Researcher: The target is a HIT domain-containing protein from the Microgenomates group: MVKDCIFCQEIEDIKHNKIDPFFVTELKTGYVSLGHNQYYRGYCLFISKIHASELHKLDSEFKKQFLIEMALVGEVIHTSFQPKKINIELLGNSHPHLHWHIIPRYKHDILPKIPVWNNSEFLKNKKRPSESQLNSLKKVLLYGFDTILKG

The starting binder is a nanobody, numbered sequentially along its chain: QVQLQESGGGLVQAGDSLRLSCAASGRTDIILTMGWFRQAPGKEREFVAASLVLPRYADSVKGRFTISRNNAKNTVYLQMNSLKPEDTAVYYCVALNFTLRSGGIRVSQVDYWGQGTQVTVSS

A model of the two together, with the target as the first chain:
Amino acid sequence: MVKDCIFCQEIEDIKHNKIDPFFVTELKTGYVSLGHNQYYRGYCLFISKIHASELHKLDSEFKKQFLIEMALVGEVIHTSFQPKKINIELLGNSHPHLHWHIIPRYKHDILPKIPVWNNSEFLKNKKRPSESQLNSLKKVLLYGFDTILKG
Amino acid sequence: QVQLQESGGGLVQAGDSLRLSCAASGRTDIILTMGWFRQAPGKEREFVAASLVLPRYADSVKGRFTISRNNAKNTVYLQMNSLKPEDTAVYYCVALNFTLRSGGIRVSQVDYWGQGTQVTVSS
Repeated sequence: MVKDCIFCQEIEDIKHNKIDPFFVTELKTGYVSLGHNQYYRGYCLFISKIHASELHKLDSEFKKQFLIEMALVGEVIHTSFQPKKINIELLGNSHPHLHWHIIPRYKHDILPKIPVWNNSEFLKNKKRPSESQLNSLKKVLLYGFDTILKG
Repeated sequence: QVQLQESGGGLVQAGDSLRLSCAASGRTDIILTMGWFRQAPGKEREFVAASLVLPRYADSVKGRFTISRNNAKNTVYLQMNSLKPEDTAVYYCVALNFTLRSGGIRVSQVDYWGQGTQVTVSS
């Protein structure tokens, strides 16, 4: 467990089964959580179970599964929310523990052709969902996982 | 509320298979996790399985039991293969109004219980 890593702490909270209304599901290589800012409805994080700063530092088999599962999360979000485009971003300058931002982009979004991090409304006008809205988002995502993994 | 209706219990011989079903009704919109517990005579209720994207199982049933879910029907299934006399119990369908994050379901976490269905495995 890496001290001062917010994602390592989140993983420890998961192991202790602390309630988190943003948690969606565990996969083989990581955890899916809803982003706290739902300005882009259905925005999720896919957080690696392994603390590593770069993809190339991962064990080969884990890395392959991690990439496949990232693509799976993207597909589930696309099926669930029917956006115009999915943005999938591996950044980590502030928090190097590997995590994907998986962000649906909609036809009527403000500034739909620029990176989400250049949209000042996303950054300033945070859309924190209610518990009821979170439960609805989670139900839709969980149904999506079930459907795609069954097929 | 939520009502949980189990079916599929019965009397079978060791080595046989059974399939349990549990249909949820009422406020199914609030259900985020479904699963199974069991209670053998004179024992406490024990976790059996949870229906998640990666399903969870008690060690005693891993490899023999398979949990599955039909979200459109709000129904969860427990396929029980290679049954042993030790599997004899009342099997309870359970539901949670949150997503189980780690491990199995603890009794204190259960929001809704079914009435139970008897499974008896003879030698």

Where do they meet?

Modeller: CDR1 rests against the target's helix around Lys139, CDR2 covers target residues Thr25 to Lys28, and CDR3 lies between target Ile14 and Phe23. Every structure and outcome here is computed, with nothing measured in a lab. Each variant is compared with the reference, the best design so far.

Researcher: Would the binder bind better or worse after L54F/Q109E?

Modeller: Worse, by prediction. In CDR2, Phe54 keeps leucine's packing on target Leu27 and Lys28 but loses Glu26. In CDR3, Glu109 only grazes target Asn17, as glutamine does, while Thr99 gains target Val24. These small shifts don't clearly explain the decline.

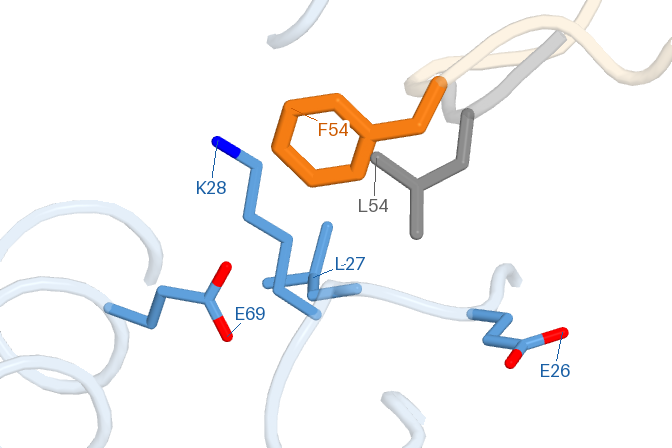
L54F beside target Glu26, Leu27, Lys28 and Glu69, with the old side chain gray, the new one orange and target residues blue. Dashes in these pictures mark polar contacts in a single prediction; the description keeps to bonds found in a majority of the models.

Researcher: What does I31N/L54I do to the strength of the complex?

Modeller: It is predicted to weaken it greatly, leaving no reliable pose. In the reference, CDR1's Ile31 hydrogen-bonds to target Lys139 through its backbone, and Leu54 covers target Glu26 to Lys28. Polar asparagine might unsettle CDR1, or isoleucine's earlier branch might fit poorly.

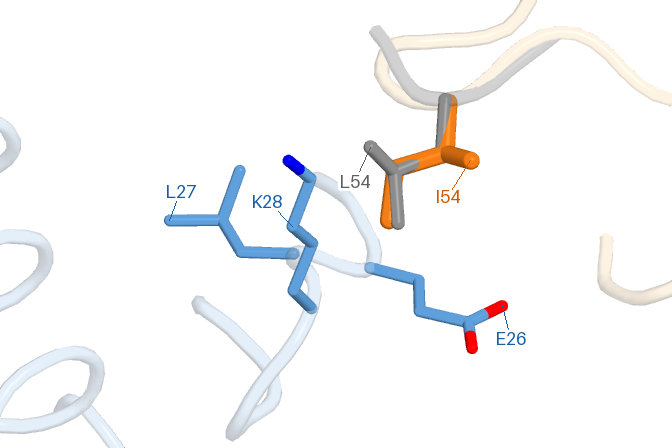
L54I laid onto the earlier pose, near target Glu26, Leu27 and Lys28.

Researcher: Is I31V/F98R/S102G better, worse or the same?

Modeller: Better in the prediction, so it becomes the reference. Val31 keeps the backbone bond to target Lys139. In CDR3, Arg98 brushes target Asn17 and Ile19, where phenylalanine has no steady contact. Gly102 trades serine's contacts with target Ile14, Lys15 and Asn17 for a backbone hydrogen bond to Glu26.

Binder Thr99 gains a hydrogen bond to target Phe23's backbone and packing on Val24. Binder Arg101 gains target Lys15 but loses its Lys18 bond and Asp20 packing, and binder Leu54 leaves target Glu26. Glycine's flexibility may let CDR3 resettle, though no edit is isolated.

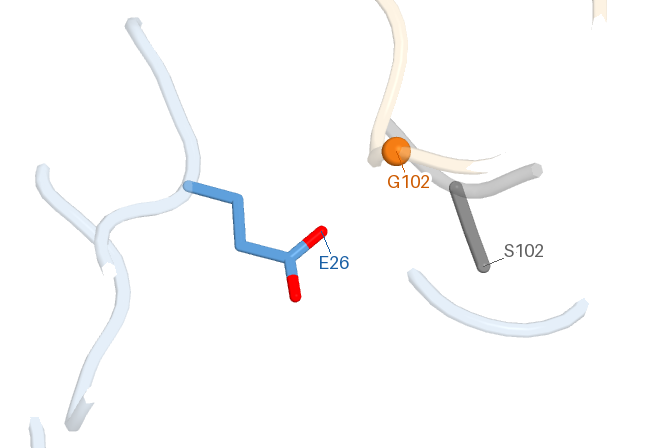
S102G near target Glu26, with the old binder laid onto the new pose.

Researcher: Would you expect L32K/L54V to help the binder engage?

Modeller: No, it should hinder engagement badly, and no convincing pose emerges. CDR1's Leu32 lies against target Lys138, Lys139 and Leu142, so another lysine may be repelled. Valine may also be too short to replace Leu54 against target Leu27 and Lys28.

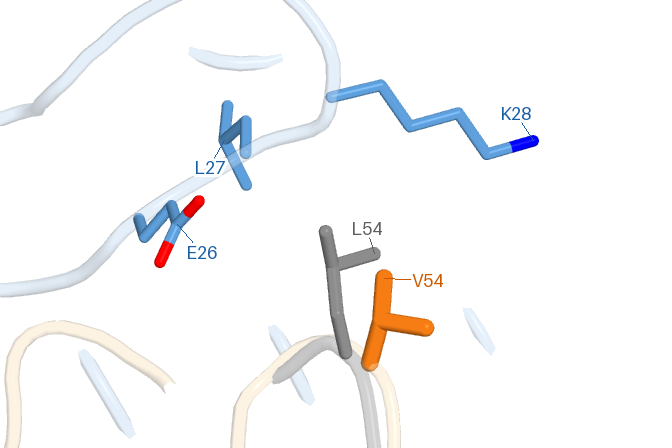
L54V laid onto the earlier pose, near target Glu26, Leu27 and Lys28.

Researcher: Would dropping R98L/L100Y/R106S mean missing a better binder?

Modeller: No, predicted binding falls sharply, without a dependable pose. All three original CDR3 residues merely skim the target around Asn17, so their contacts don't explain it. Removing two arginines might alter the loop's shape or charge balance.

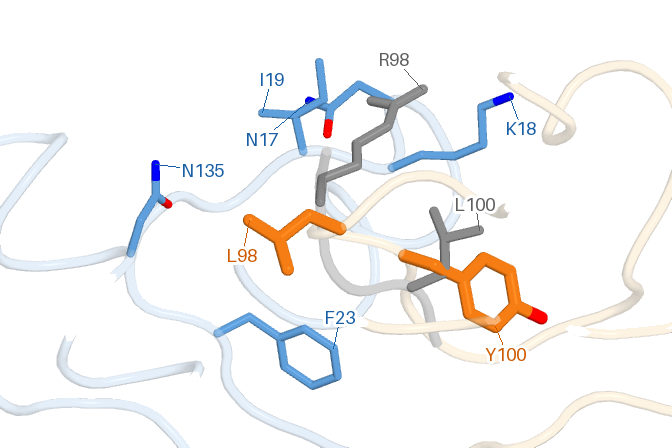
R98L and L100Y with target Asn17, Lys18, Ile19, Phe23 and Asn135.

Researcher: Better or worse after T99K/Q109N?

Modeller: Far worse, apparently, with the modelled placement uncertain. Binder Thr99 offers a hydroxyl to target Phe23's backbone while nestling against Phe23 and Val24. Long, charged lysine probably cannot do both. Binder Gln109 has only a faint contact with target Asn17 to lose.

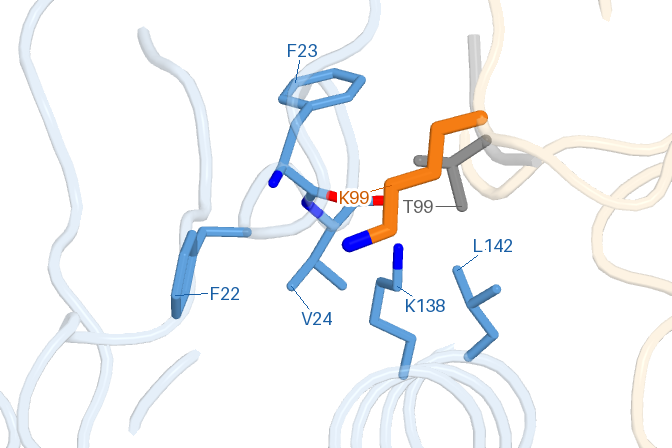
T99K laid onto the earlier pose, among target Phe22, Phe23, Val24, Lys138 and Leu142.

Researcher: What does R98I/T99L do to the complex?

Modeller: It weakens it greatly in the model. Leu99 keeps target Phe23 and Val24 and reaches Lys138 and Leu142, but loses the hydrogen bond. Ile98 loses arginine's light contacts. Binder Leu54 and Arg101 add packing on target Glu26 and Phe23 respectively, so extra packing seems not to replace what is lost.

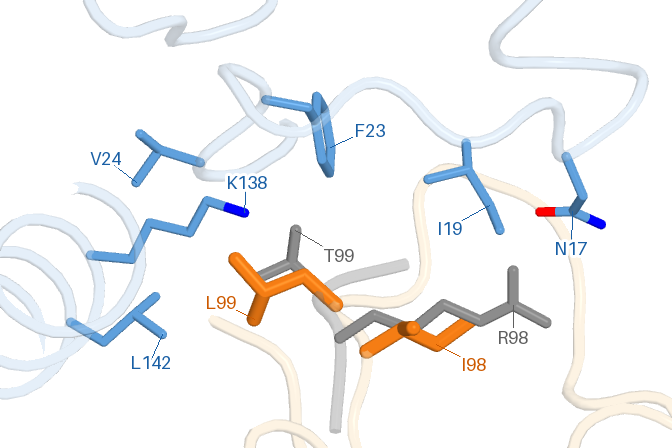
T99L and R98I with target Asn17, Ile19, Phe23, Val24, Lys138 and Leu142.

Researcher: How does R56H/L100Y compare with the reference?

Modeller: Predicted binding is about the same, so the reference stays. Neither arginine nor histidine at CDR2 position 56 holds a steady contact here. Tyr100 hydrogen-bonds to and leans on target Asn17, which leucine only grazes. Framework Arg69 gains a salt bridge to target Asp146 and binder Arg101 gains target Phe23, but Gly102 loses its bond to target Glu26. These may cancel out.

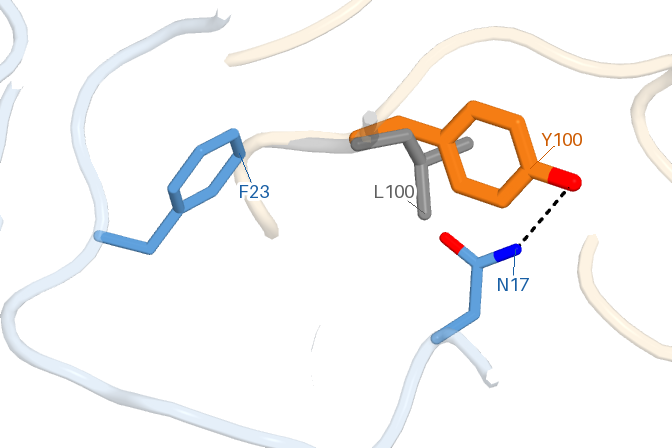
L100Y beside target Asn17 and Phe23.

Researcher: Would you expect L54F/L100I to help?

Modeller: Yes, it should help, and both edits are carried forward. Phe54 meets the same target residues as leucine, Leu27 and Lys28, perhaps covering their nonpolar parts more fully. Ile100 just brushes target Phe23 and leaves Asn17. The contacts explain little, and since L54F also appears in the weaker first variant, its effect may depend on its surroundings.

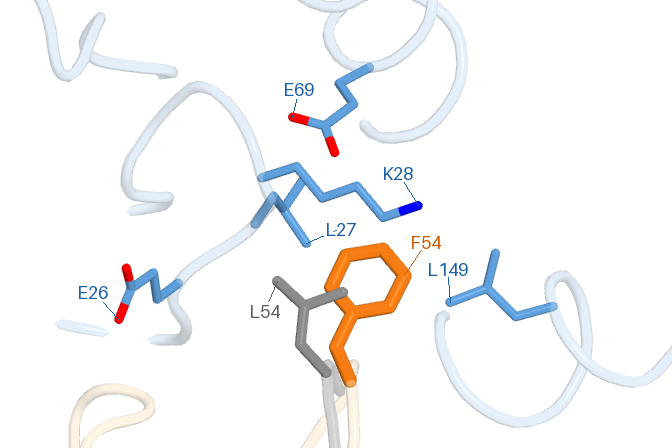
L54F with target Glu26, Leu27, Lys28, Glu69 and Leu149.

Researcher: Would skipping L32H/T99D/I100L mean missing a better binder?

Modeller: No, binding is expected to decline steeply, and no trustworthy pose remains. Histidine replaces Leu32's nonpolar packing on target Lys138 and Lys139, while Asp99 would bring a charge against target Phe23 and Val24. Leu100 is less suspect, since earlier references carry it.

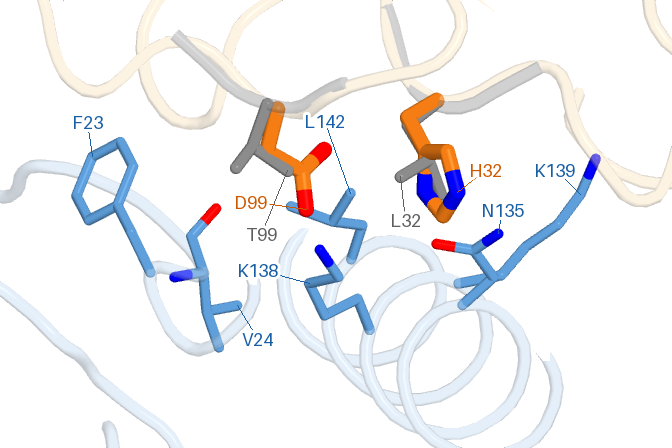
T99D and L32H laid onto the earlier pose, with target Phe23, Val24, Asn135, Lys138, Lys139 and Leu142.

Researcher: Would binding be better or worse after D29S/L32T/T99F?

Modeller: Much worse by prediction, with no settled pose. CDR1's Asp29 hardly meets target Lys139, though their charges may attract. Threonine offers less surface than Leu32 for the target's lysines, and bulky Phe99 lacks the hydroxyl for target Phe23. Any of these could contribute.

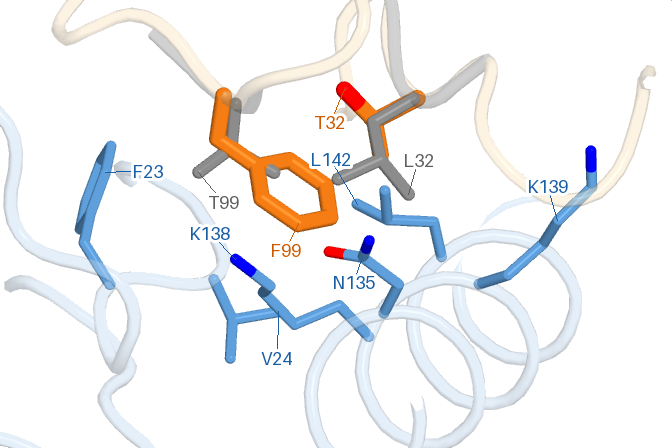
T99F and L32T laid onto the earlier pose, with target Phe23, Val24, Asn135, Lys138, Lys139 and Leu142.

Researcher: What does T99P/I100H do to binding strength?

Modeller: The prediction is a large weakening. Pro99 still touches target Phe23 and Val24 and adds Lys138, while His100 only skims target Asn17 and Phe23. As with Leu99, packing survives but the hydrogen bond goes, which suggests that bond matters.

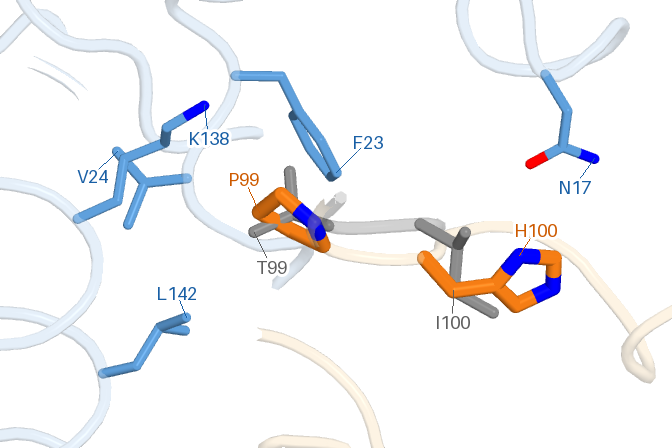
T99P and I100H with target Asn17, Phe23, Val24, Lys138 and Leu142.

Researcher: Is T28S/F54S/T99P better, worse or the same?

Modeller: Far worse as modelled, and the pose is unreliable. CDR1's Thr28 bonds to target Lys139 through its backbone, which serine could in principle retain. Likelier causes are Ser54 giving up the ring against target Leu27 and Lys28, and Pro99 removing the hydroxyl.

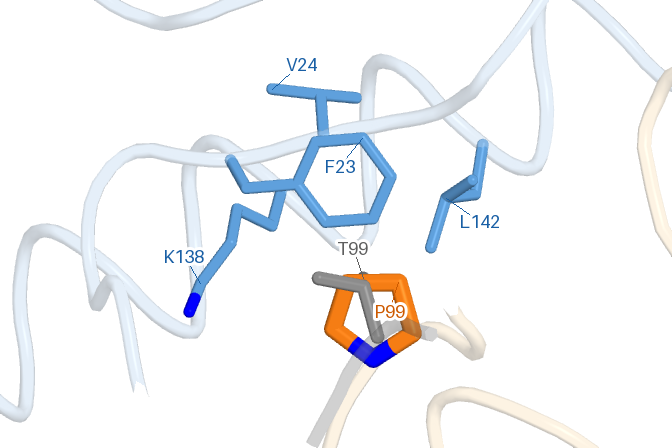
T99P with target Phe23, Val24, Lys138 and Leu142.

Researcher: Should T28W/V53L/F54R help the binder engage?

Modeller: No, it is predicted to hinder it severely, with no credible placement. CDR2's Val53 sits against target Thr25, Leu27 and Phe145, where leucine may be crowded. Arg54 would bring positive charge beside target Lys28, and Trp28 adds bulk near target Lys139. Their effects can't be separated.

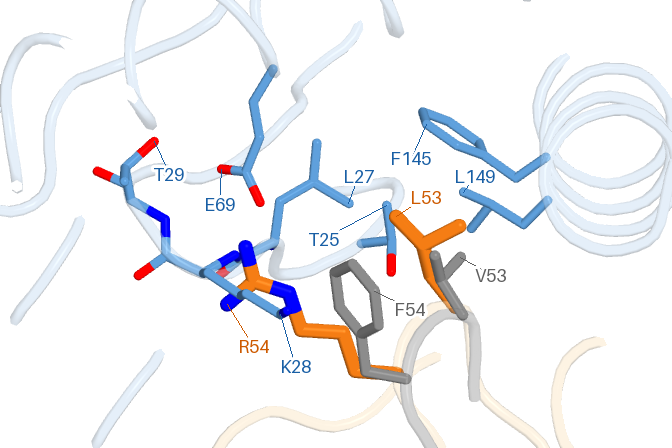
V53L and F54R laid onto the earlier pose, with target Thr25, Leu27, Lys28, Thr29, Glu69, Phe145 and Leu149.

Researcher: Would dropping R56W/Q109E mean missing a better binder?

Modeller: Yes, it is predicted to bind better and becomes the reference. Trp56, like arginine, has no steady target contact. Glu109 keeps the hydrogen bond that glutamine now makes to target Asn17 and adds packing there. Binder Arg98 gains a bond to that asparagine's backbone, and Arg101 gains packing on it. CDR3 seems to close around target Asn17, though neither edit alone can be credited.

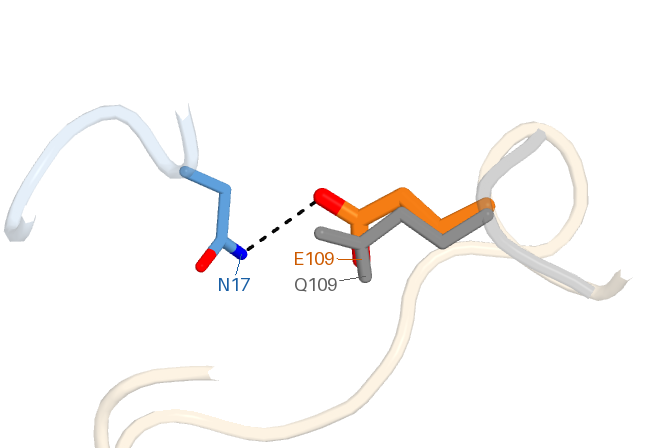
Q109E beside target Asn17.

Researcher: Which design is best overall?

Modeller: That one, carrying I31V/L54F/R56W/F98R/L100I/S102G/Q109E. It has a confidently modelled interface and is predicted to bind far better than the start: QVQLQESGGGLVQAGDSLRLSCAASGRTDIVLTMGWFRQAPGKEREFVAASLVFPWYADSVKGRFTISRNNAKNTVYLQMNSLKPEDTAVYYCVALNRTIRGGGIRVSEVDYWGQGTQVTVSS

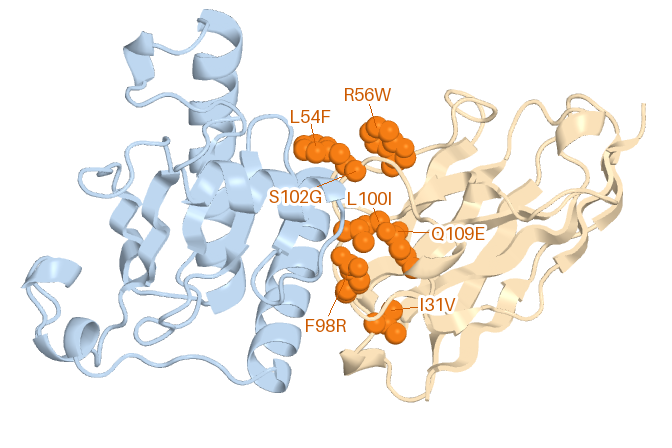
The whole final complex, target pale blue and binder pale orange, with side chains that differ from the start as orange spheres.

Researcher: So what does this target want from a binder?

Modeller: The predictions favor small, hydrogen-bonding threonine at binder position 99, against target Phe23 and Val24. They favor nonpolar packing from Leu32 on target Lys138 and Lys139, Val53 on target Thr25 and Phe145, and Phe54 on target Leu27, Lys28 and Leu149.

Around target Asn17, they favor the binder's polar Arg98, Arg101 and Glu109, with Gly102's backbone bonding to target Glu26. The backbones of binder Thr28 and Val31 hold target Lys139, while framework Arg69 and Asn71 meet target Asp146.

Binder positions 56 and 100 look more tolerant. The predictions argue against replacing Thr99, making position 32 polar or charged, or putting small, beta-branched or charged residues at 54. All those edits come in combinations, so each warning is an inference.